# Exploring a nanobody against a bacterial DUF1801 domain-containing protein

Target sequence: MELTEYLANIPKSRKSRFESIRKRIKILYLKAKESMRYKMPTYEFAEGWVALANQKSYISLYTCSFAHIAEFKDKHGTIKTGRGCINFRDRDEIPLTDLDSVIQSAMEFRH

Starting nanobody, numbered sequentially like the target: QVQLQESGGGLVQAGGSLRLSCTASGRTSRYPWMGWFRQAPGKDREFVAAINWIDGITDNAGSVKGRFTISRDNAKNTVYLQMNSLKPEDTAVYYCAAAPAMDANGNLLIEYWGQGTQVTVSS

Structure prediction before any mutation:
């Protein structure tokens, strides 16, 4: 699936929430390469990356390691996380300013 | 770009132990998840265990929890699978895998596979 089609397929009820996170990534990293690398919108800056996905039950922000999201999880313990991703259910309030540090940690990481 | 070489497979009696190794070479820096999958004859390839070398977090399939331990040596770009209390149902080809991330469902986004090493557990 191409990026334009992926974005068009995001449910109307989620578009504003998805775009708010996507805009944070692009504001912080204007030169990031946007692609469908992992079958979802992926943003690469040098060696670092994040990816943003519309899932069945939530919007996910992916990173390569839990290390990038650990502080966020400690502060926002009721928001679900995986082993490197943050999963925003439709009723979760998205703390956009606290995502900046997650995005920066992942995008600035040197592998 | 990334090559994965498994070693340590072989024939072992039930109740025994075996240690598999997987050495990664090439441009490995973007693939912090490394792990093991296995495929028994006539079955689908299934997840066994994985480790992330950035944070040390591991994940194990329920069927091997408590018996198999995954570890890493970052200096050697090598992951190990220590297999204890082996059972005949552990007989399979074991494949090393490398991925940049794990998805929301706990599935690795695998980009590279090794050639596999045979483990045979006899009764």
């Amino acid at each position: 699936m191409e990026l334009t089609e992926y974005l068009a397929n995001i449910p109307k009820s989620r578009k504003s929430r998805f775009e708010s996170i996507r805009k944070r990534i692009k504001i912080l990293y204007l030169k990031a390469k946007e692609s469908m690398r992992y079958k979802m919108p992926t943003y690469e800056f040098a060696e670092g990356w994040v990816a943003l996905a519309n899932q069945k039950s939530y919007i996910s922000l992916y990173t390569c390691s839990f290390a990038h999201i650990a502080e966020f999880k400690d502060k926002h313990g009721t928001i679900k996380t995986g082993r490197g991703c943050i999963n925003f259910r439709d009723r979760d309030e998205i703390p956009l300013t606290d995502l900046d540090s997650v995005i920066q940690s992942a995008m600035e990481f040197r592998h | 770009q990334v090559q994965l070489q498994e070693s340590g497979g072989g024939l072992v009696q039930a109740g025994g132990s075996l240690r598999l190794s997987c050495t990664a070479s090439g441009r490995t820096s973007r693939y912090p998840w490394m792990g093991w999958f296995r495929q028994a004859p006539g079955k689908d390839r299934e997840f066994v265990a994985a480790i992330n070398w950035i944070d040390g977090i591991t994940d194990n399939a329920g069927s091997v929890k408590g018996r198999f331990t995954i570890s890493r040596d970052n200096a050697k770009n090598t992951v190990y699978l220590q297999m204890n209390s082996l059972k005949p149902e552990d007989t399979a080809v074991y494949y090393c895998a490398a991925a940049p991330a794990m998805d929301a469902n706990g599935n690795l986004l695998i980009e590279y596979w090794g050639q596999g090493t045979q483990v045979t557990v006899s009764s």

All structures and outcomes here are computed, not measured, and each effect comes from comparing predicted interfaces.

## 1. P32W

Is the P32W mutant, changed in CDR1, predicted to bind worse than the starting design?

Result: Yes, far worse. The binder's P32 only grazes target C64, and with tryptophan there the nanobody cannot be placed reliably. The large ring may not fit, or the loop may need proline's rigidity.

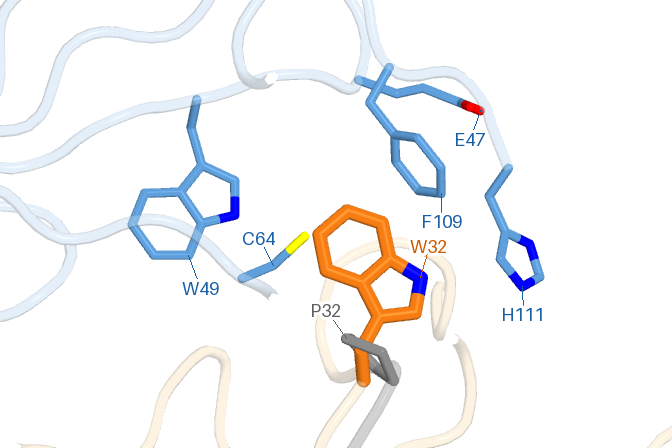
P32W near target E47, W49, C64, F109 and H111, with the old side chain gray, the new one orange and target residues blue. In every panel, a dashed line is a polar contact in that particular model; the text follows the consensus of the predictions, so the two can differ.

## 2. D55M/D103I/L109Y

What would you expect D55M/D103I/L109Y, spanning CDR2 and CDR3, to do to binding?

Result: Probably weaken it greatly. In the starting design, D55 hydrogen-bonds to target S65 and the backbone of F66, D103 rests against target Y62, and L109 brushes target M40. The mutant has no dependable binding position, and the blame cannot be divided among its changes.

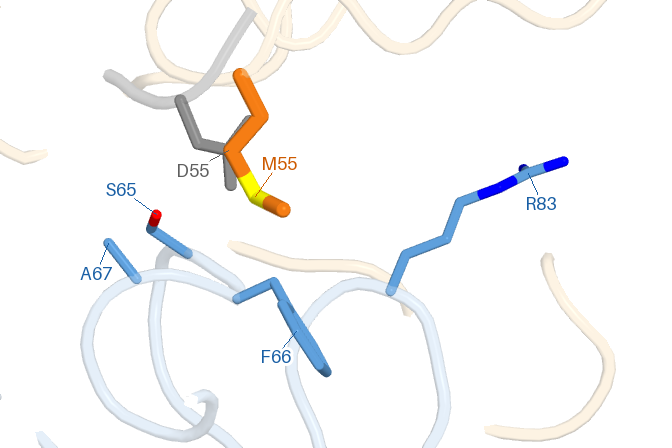
D55M beside target S65, F66, A67 and R83.

## 3. D55I

Does D55I alone improve, impair or maintain predicted binding?

Result: It likely impairs it severely, and again the complex is too uncertain to read. Like methionine, isoleucine cannot make aspartate's side-chain hydrogen bonds, which suggests that the target's S65 and F66 backbone need a polar partner.

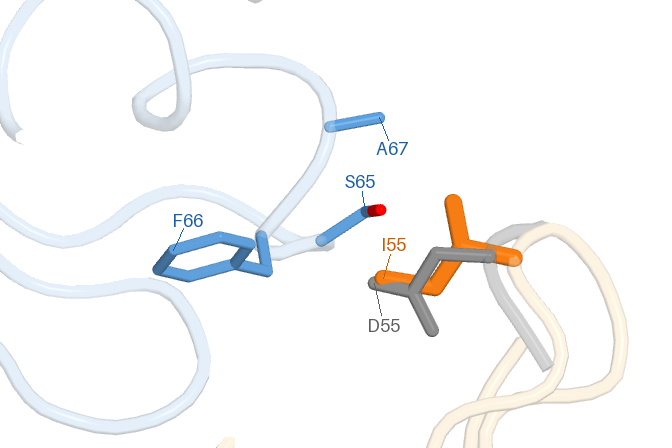
D55I near target S65, F66 and A67, with the mutant overlaid on the earlier design's pose.

## 4. D59E

Is the D59E mutant, changed in CDR2, expected to bind worse than the starting design?

Result: No, it is predicted to bind better, and becomes the running best. D59 both leans on target R83 and forms a salt bridge with it. E59 keeps the salt bridge without the packing, while the binder's W53 gains contact with target H111. The longer acid may let the loop settle more comfortably while still pairing with the arginine.

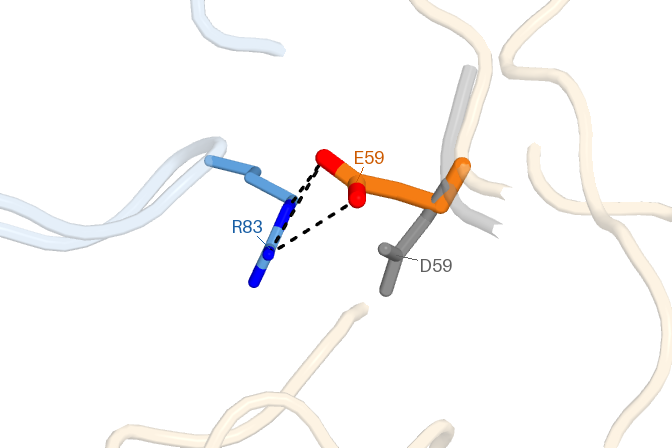
D59E next to target R83.

## 5. A101F

What should A101F, in CDR3, do to the strength of binding?

Result: Probably strengthen it, so F101 joins E59 in the running best. Alanine touches only target W49, whereas phenylalanine nestles among Y38, M40, W49 and Y62. These aromatic and nonpolar target residues appear to line a pocket that a methyl group leaves underfilled.

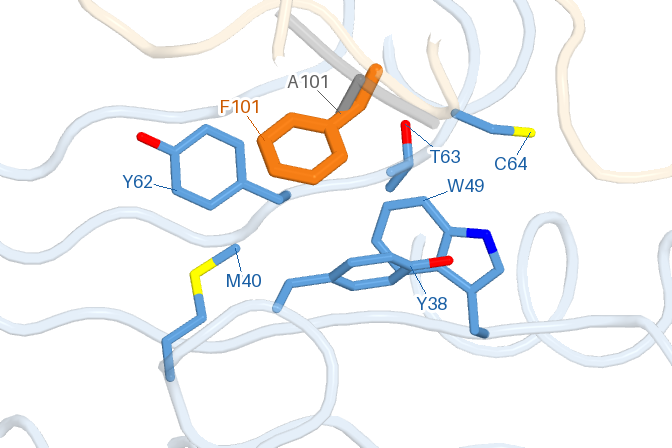
A101F among target Y38, M40, W49, Y62, T63 and C64.

## 6. N52D

Would you estimate that N52D, in CDR2, improves, impairs or maintains binding?

Result: It likely impairs it greatly. N52 hydrogen-bonds to the backbone of target C64. D52 instead touches and bonds to target S65, and the binder's D55 loses its own bond to that serine. New contacts, from binder W33 to the C64 backbone and from D55 to target A67, do not compensate. Aspartate lacks asparagine's hydrogen-bond donor and adds a negative charge near D55, either of which could upset the network.

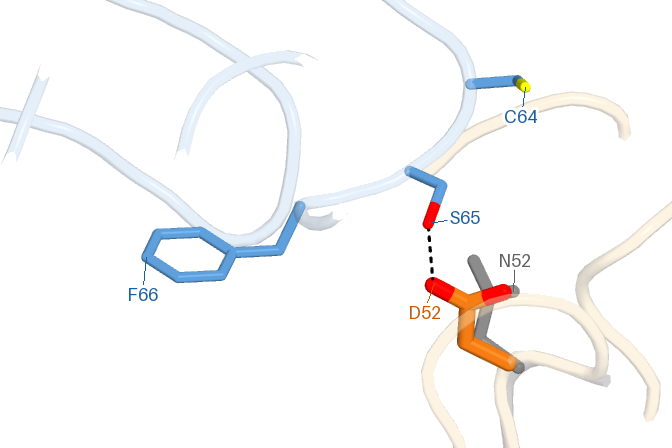
N52D beside target C64, S65 and F66.

## 7. F101E

Is the F101E mutant predicted to bind worse than the running best?

Result: Yes, much worse. F101 fills the space among target Y38, M40, W49 and Y62, but with glutamate no convincing complex emerges. Burying a charge in such nonpolar surroundings is probably too costly.

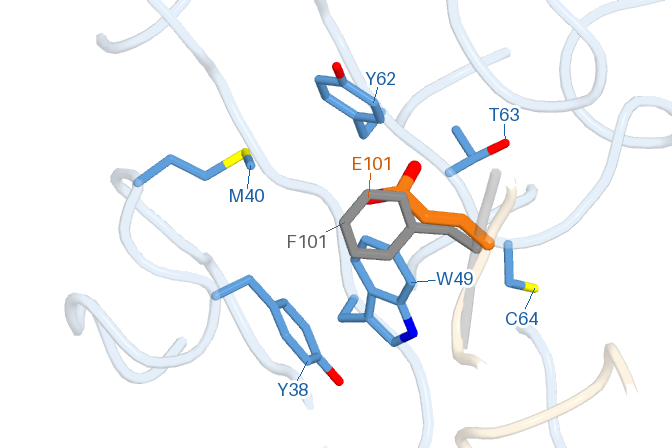
F101E with target Y38, M40, W49, Y62, T63 and C64.

## 8. N105Y

What effect, if any, would you expect N105Y in CDR3 to have on binding?

Result: It probably strengthens it, and is carried forward with E59 and F101. N105 hardly reaches target Y58. Tyrosine lies against target Q55 and Y58 and hydrogen-bonds to the backbone of S57, so the gain plausibly comes from covering a patch that asparagine leaves unused.

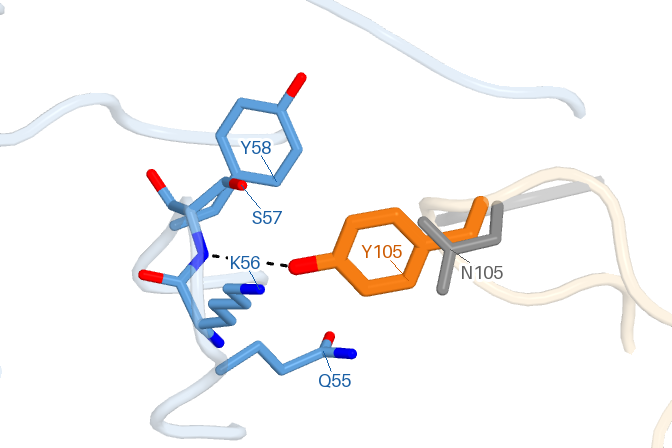
N105Y near target Q55, K56, S57 and Y58.

## 9. S29R/I57N/P100I

Does S29R/I57N/P100I, with a change in each CDR, improve, impair or maintain predicted binding?

Result: It likely impairs it substantially. R29 keeps serine's contact with target H111 and adds hydrogen bonding there. I100 touches target W49 as well as proline's partner Y38, and the binder's I54 and E59 gain packing with target C64 and R83, respectively. N57, however, all but loses isoleucine's hold on target F66 and R83. That loss may matter, but this mutant cannot separate the changes.

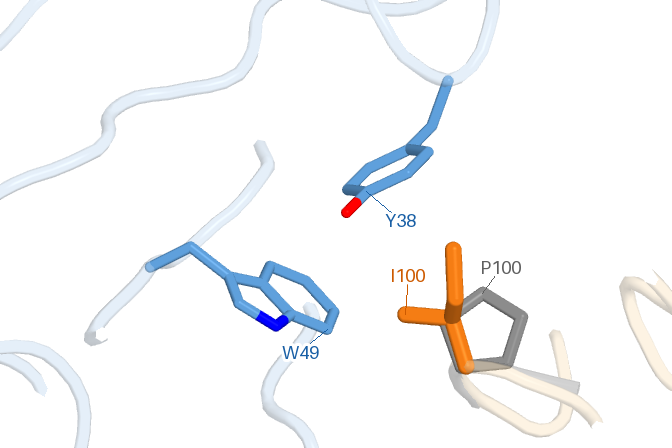
P100I, one of this mutant's changes, beside target Y38 and W49.

## 10. Y31R

Is the Y31R mutant, changed in CDR1, expected to bind worse than the running best?

Result: No, the predictions are comparable, and Y31 stays. Tyrosine only skims target R37. Arginine puts a like charge near it, while the binder's R30 gains contact with target H111. Any repulsion seems mild or offset.

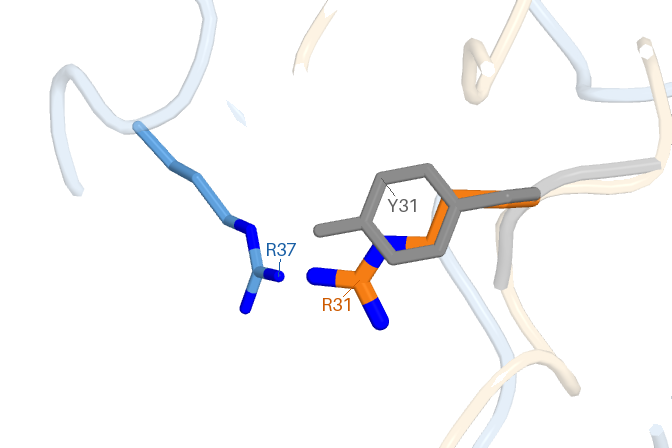
Y31R next to target R37.

## 11. N52E

What would you expect N52E to do to binding?

Result: Probably weaken it sharply. The hydrogen bond from N52 to the target's C64 backbone disappears, E52 makes only glancing contact with target S65, and the binder's D55 again loses its bond to S65. Both acids disturb the same bonds, so this spot appears to prefer the neutral amide.

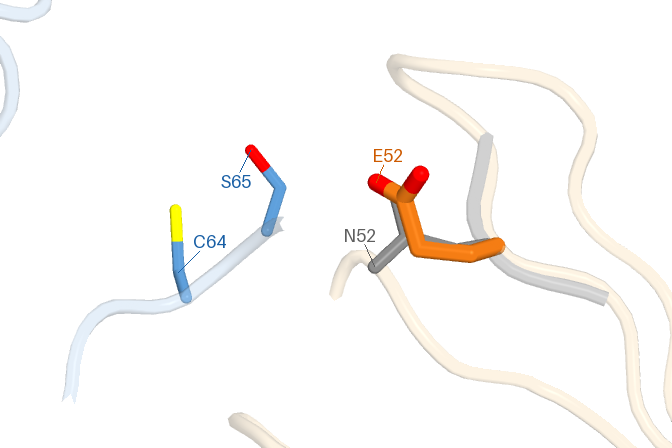
N52E near target C64 and S65.

## 12. P100I

On its own, is P100I in CDR3 likely to improve, impair or maintain binding?

Result: It likely impairs it greatly, so this change could by itself account for the outcome of mutant 9. Isoleucine keeps proline's contact with target Y38 and adds W49, and the binder's I54 gains target C64. These contacts do not explain the drop. Perhaps proline holds CDR3 in a shape that presents the neighboring F101 well.

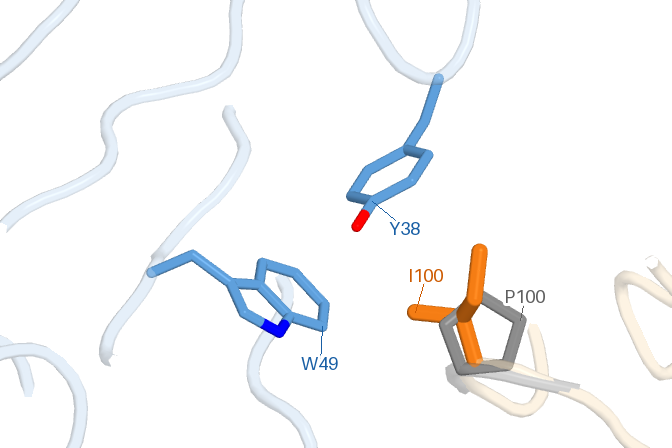
P100I with target Y38 and W49.

## 13. Y31H

Is the Y31H mutant predicted to bind worse than the running best?

Result: No, about the same, and the change is not kept. Histidine gives up tyrosine's faint touch on target R37 and finds no lasting partner, while the binder's R27 gains a salt bridge to target E47. Together with Y31R, this suggests that position 31 contributes little directly.

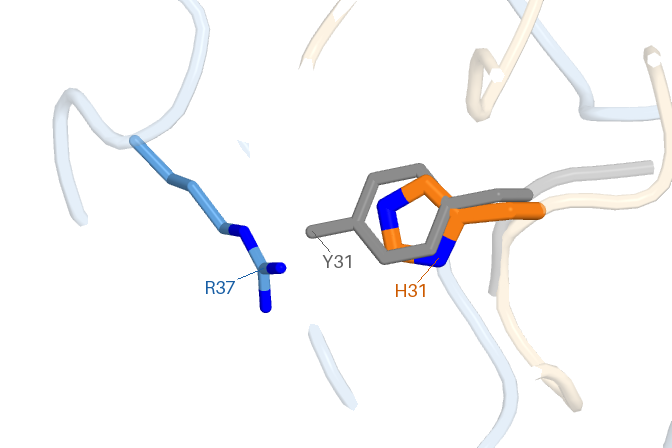
Y31H beside target R37.

## 14. R30Y/E59Y/A104L

How would you expect R30Y/E59Y/A104L, spread over all the CDRs, to affect binding?

Result: It probably weakens it a great deal. Y30 lies against target E47 and H111. It avoids arginine's like charge near target R37 but forfeits a salt bridge to E44 and a hydrogen bond to the A46 backbone. Y59 touches target R83 but cannot form a salt bridge.

L104 contacts target Q55, Y58 and N87, but lacks the hydrogen bond from alanine's backbone to target Y62. The binder's Y105 also loses target Q55, S57 and Y58, though W33 gains a bond to the target's C64 backbone. Lost charge pairs and a displaced CDR3 could both contribute.

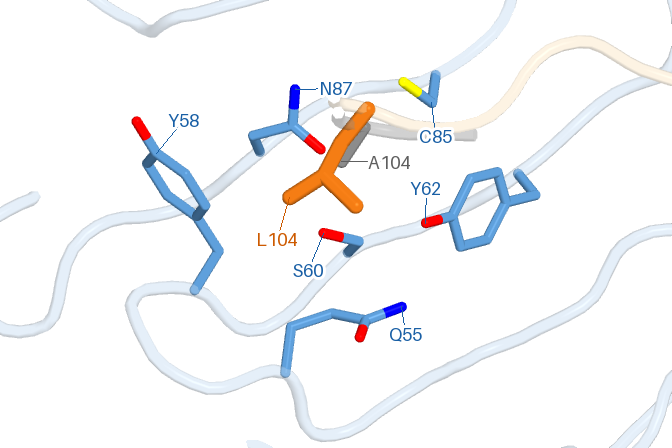
A104L among target Q55, Y58, S60, Y62, C85 and N87.

## 15. Y31G/F101N/D103Q

Would you estimate that Y31G/F101N/D103Q improves, impairs or maintains binding?

Result: It likely impairs it severely, leaving no trustworthy placement on the target. The changes replace Y31 near target R37, F101 in the aromatic pocket and D103 against target Y62. Given the A101F and F101E results, losing phenylalanine is a reasonable suspect, but it is not isolated here.

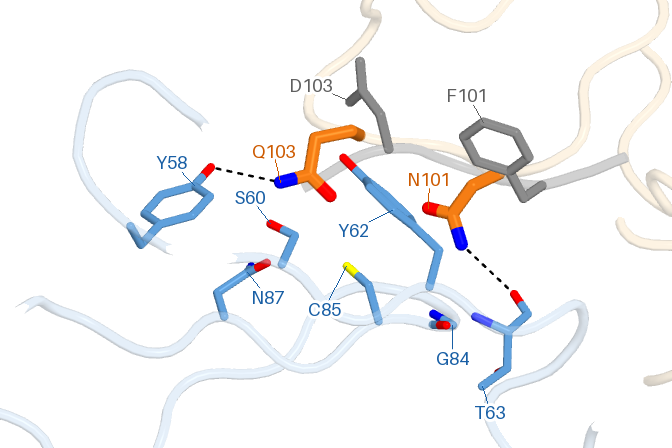
F101N and D103Q near target Y58, S60, Y62, T63, C85 and N87.

## 16. Y105Q

Is the Y105Q mutant expected to bind worse than the running best?

Result: Yes, it is predicted to be worse. Glutamine hydrogen-bonds to target Y58, but gives up tyrosine's packing against Q55 and Y58 and its bond to the S57 backbone. Like the original asparagine, it may offer too little nonpolar surface.

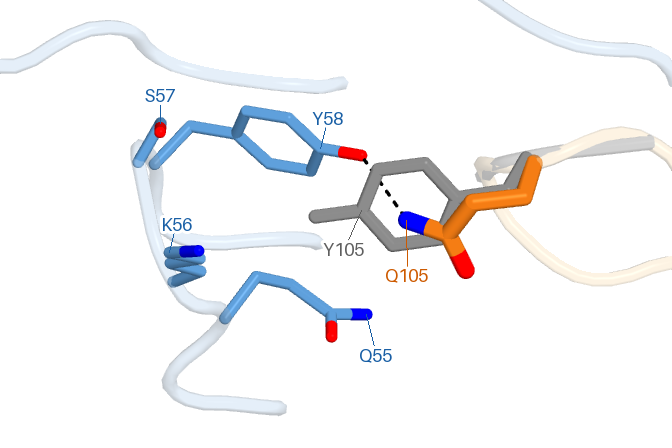
Y105Q with target Q55, K56, S57 and Y58.

## 17. A104Y

What should A104Y, in CDR3, do to the strength of binding?

Result: Probably weaken it greatly. A104 sits against target Y58, with its backbone bonded to Y62. Tyrosine instead meets target K80, T81 and N87. The binder's Y105 loses target Q55 and S57, and I57 loses target R83. As in the mutant carrying A104L, extra bulk here seems to push the loop out of place.

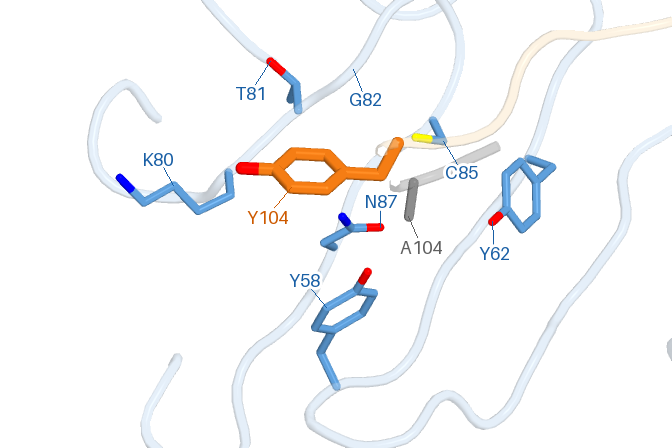
A104Y among target Y58, Y62, K80, T81, G82, C85 and N87.

## 18. D103V/Y105I/L109Y

Does D103V/Y105I/L109Y, all in CDR3, improve, impair or maintain predicted binding?

Result: It likely improves it, and becomes the running best. Where D103 rests against target Y62, V103 hydrogen-bonds to it through the binder's backbone, while A104 loses its own bond to Y62 and its contact with target Y58. I105 leaves tyrosine's patch at target Q55, S57 and Y58 to lie against R83, which the binder's E59 now also leans on. Y109 keeps the contact that L109 makes with target Y38 in the previous running best.

The loop appears to rearrange, with nonpolar residues replacing an acid and a tyrosine, but no single change can be credited. L109Y also occurs in mutant 2, so it need not be the cause of that predicted loss.

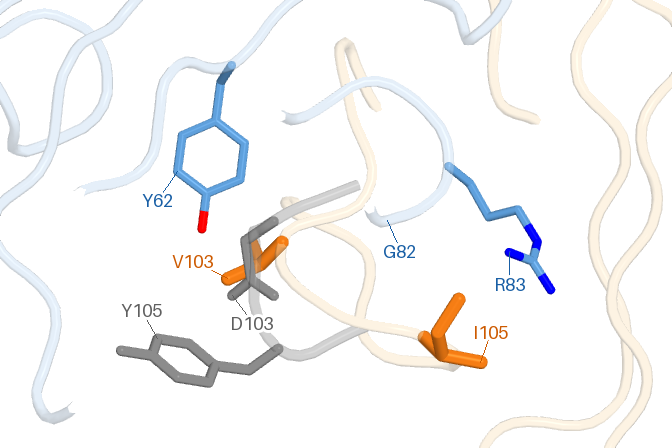
Y105I and D103V near target Y62, G82 and R83, with the old binder overlaid on the new pose.

## The overall best design

The best design carries D59E/A101F/D103V/N105I/L109Y. It is predicted to bind far better than the starting nanobody, and its interface is modelled with confidence.

Final sequence: QVQLQESGGGLVQAGGSLRLSCTASGRTSRYPWMGWFRQAPGKDREFVAAINWIDGITENAGSVKGRFTISRDNAKNTVYLQMNSLKPEDTAVYYCAAAPFMVAIGNLYIEYWGQGTQVTVSS

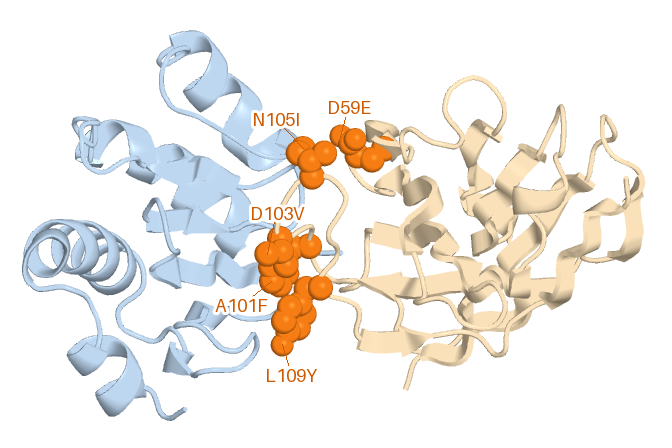
The whole final complex, with the target pale blue, the binder pale orange and side chains that differ from the start as orange spheres.

## What this target wants from a binder

The predictions favor an aromatic ring at binder position 101, filling the pocket of target Y38, M40, W49 and Y62, with proline kept at 100. In CDR2 they favor a neutral asparagine at 52 for the target's C64 backbone and an aspartate at 55 for S65 and the F66 backbone. The binder's I54 and I57 add nonpolar contact nearby.

Target R83 is best served by glutamate at 59, with binder W33, M102 and I105 packed around it. Position 105 does better with tyrosine than with an amide, and isoleucine suits it in combination with V103 and Y109. In CDR1, the best design keeps S29 against target H111 and R30 paired with target E44, while position 31 tolerates arginine or histidine.

The predictions argue against acids at 52 or 101, nonpolar replacements at 55, bulk at 104, and the proline replacements tried at 32 and 100. Extra contacts alone do not ensure better predicted binding, especially when they displace existing ones.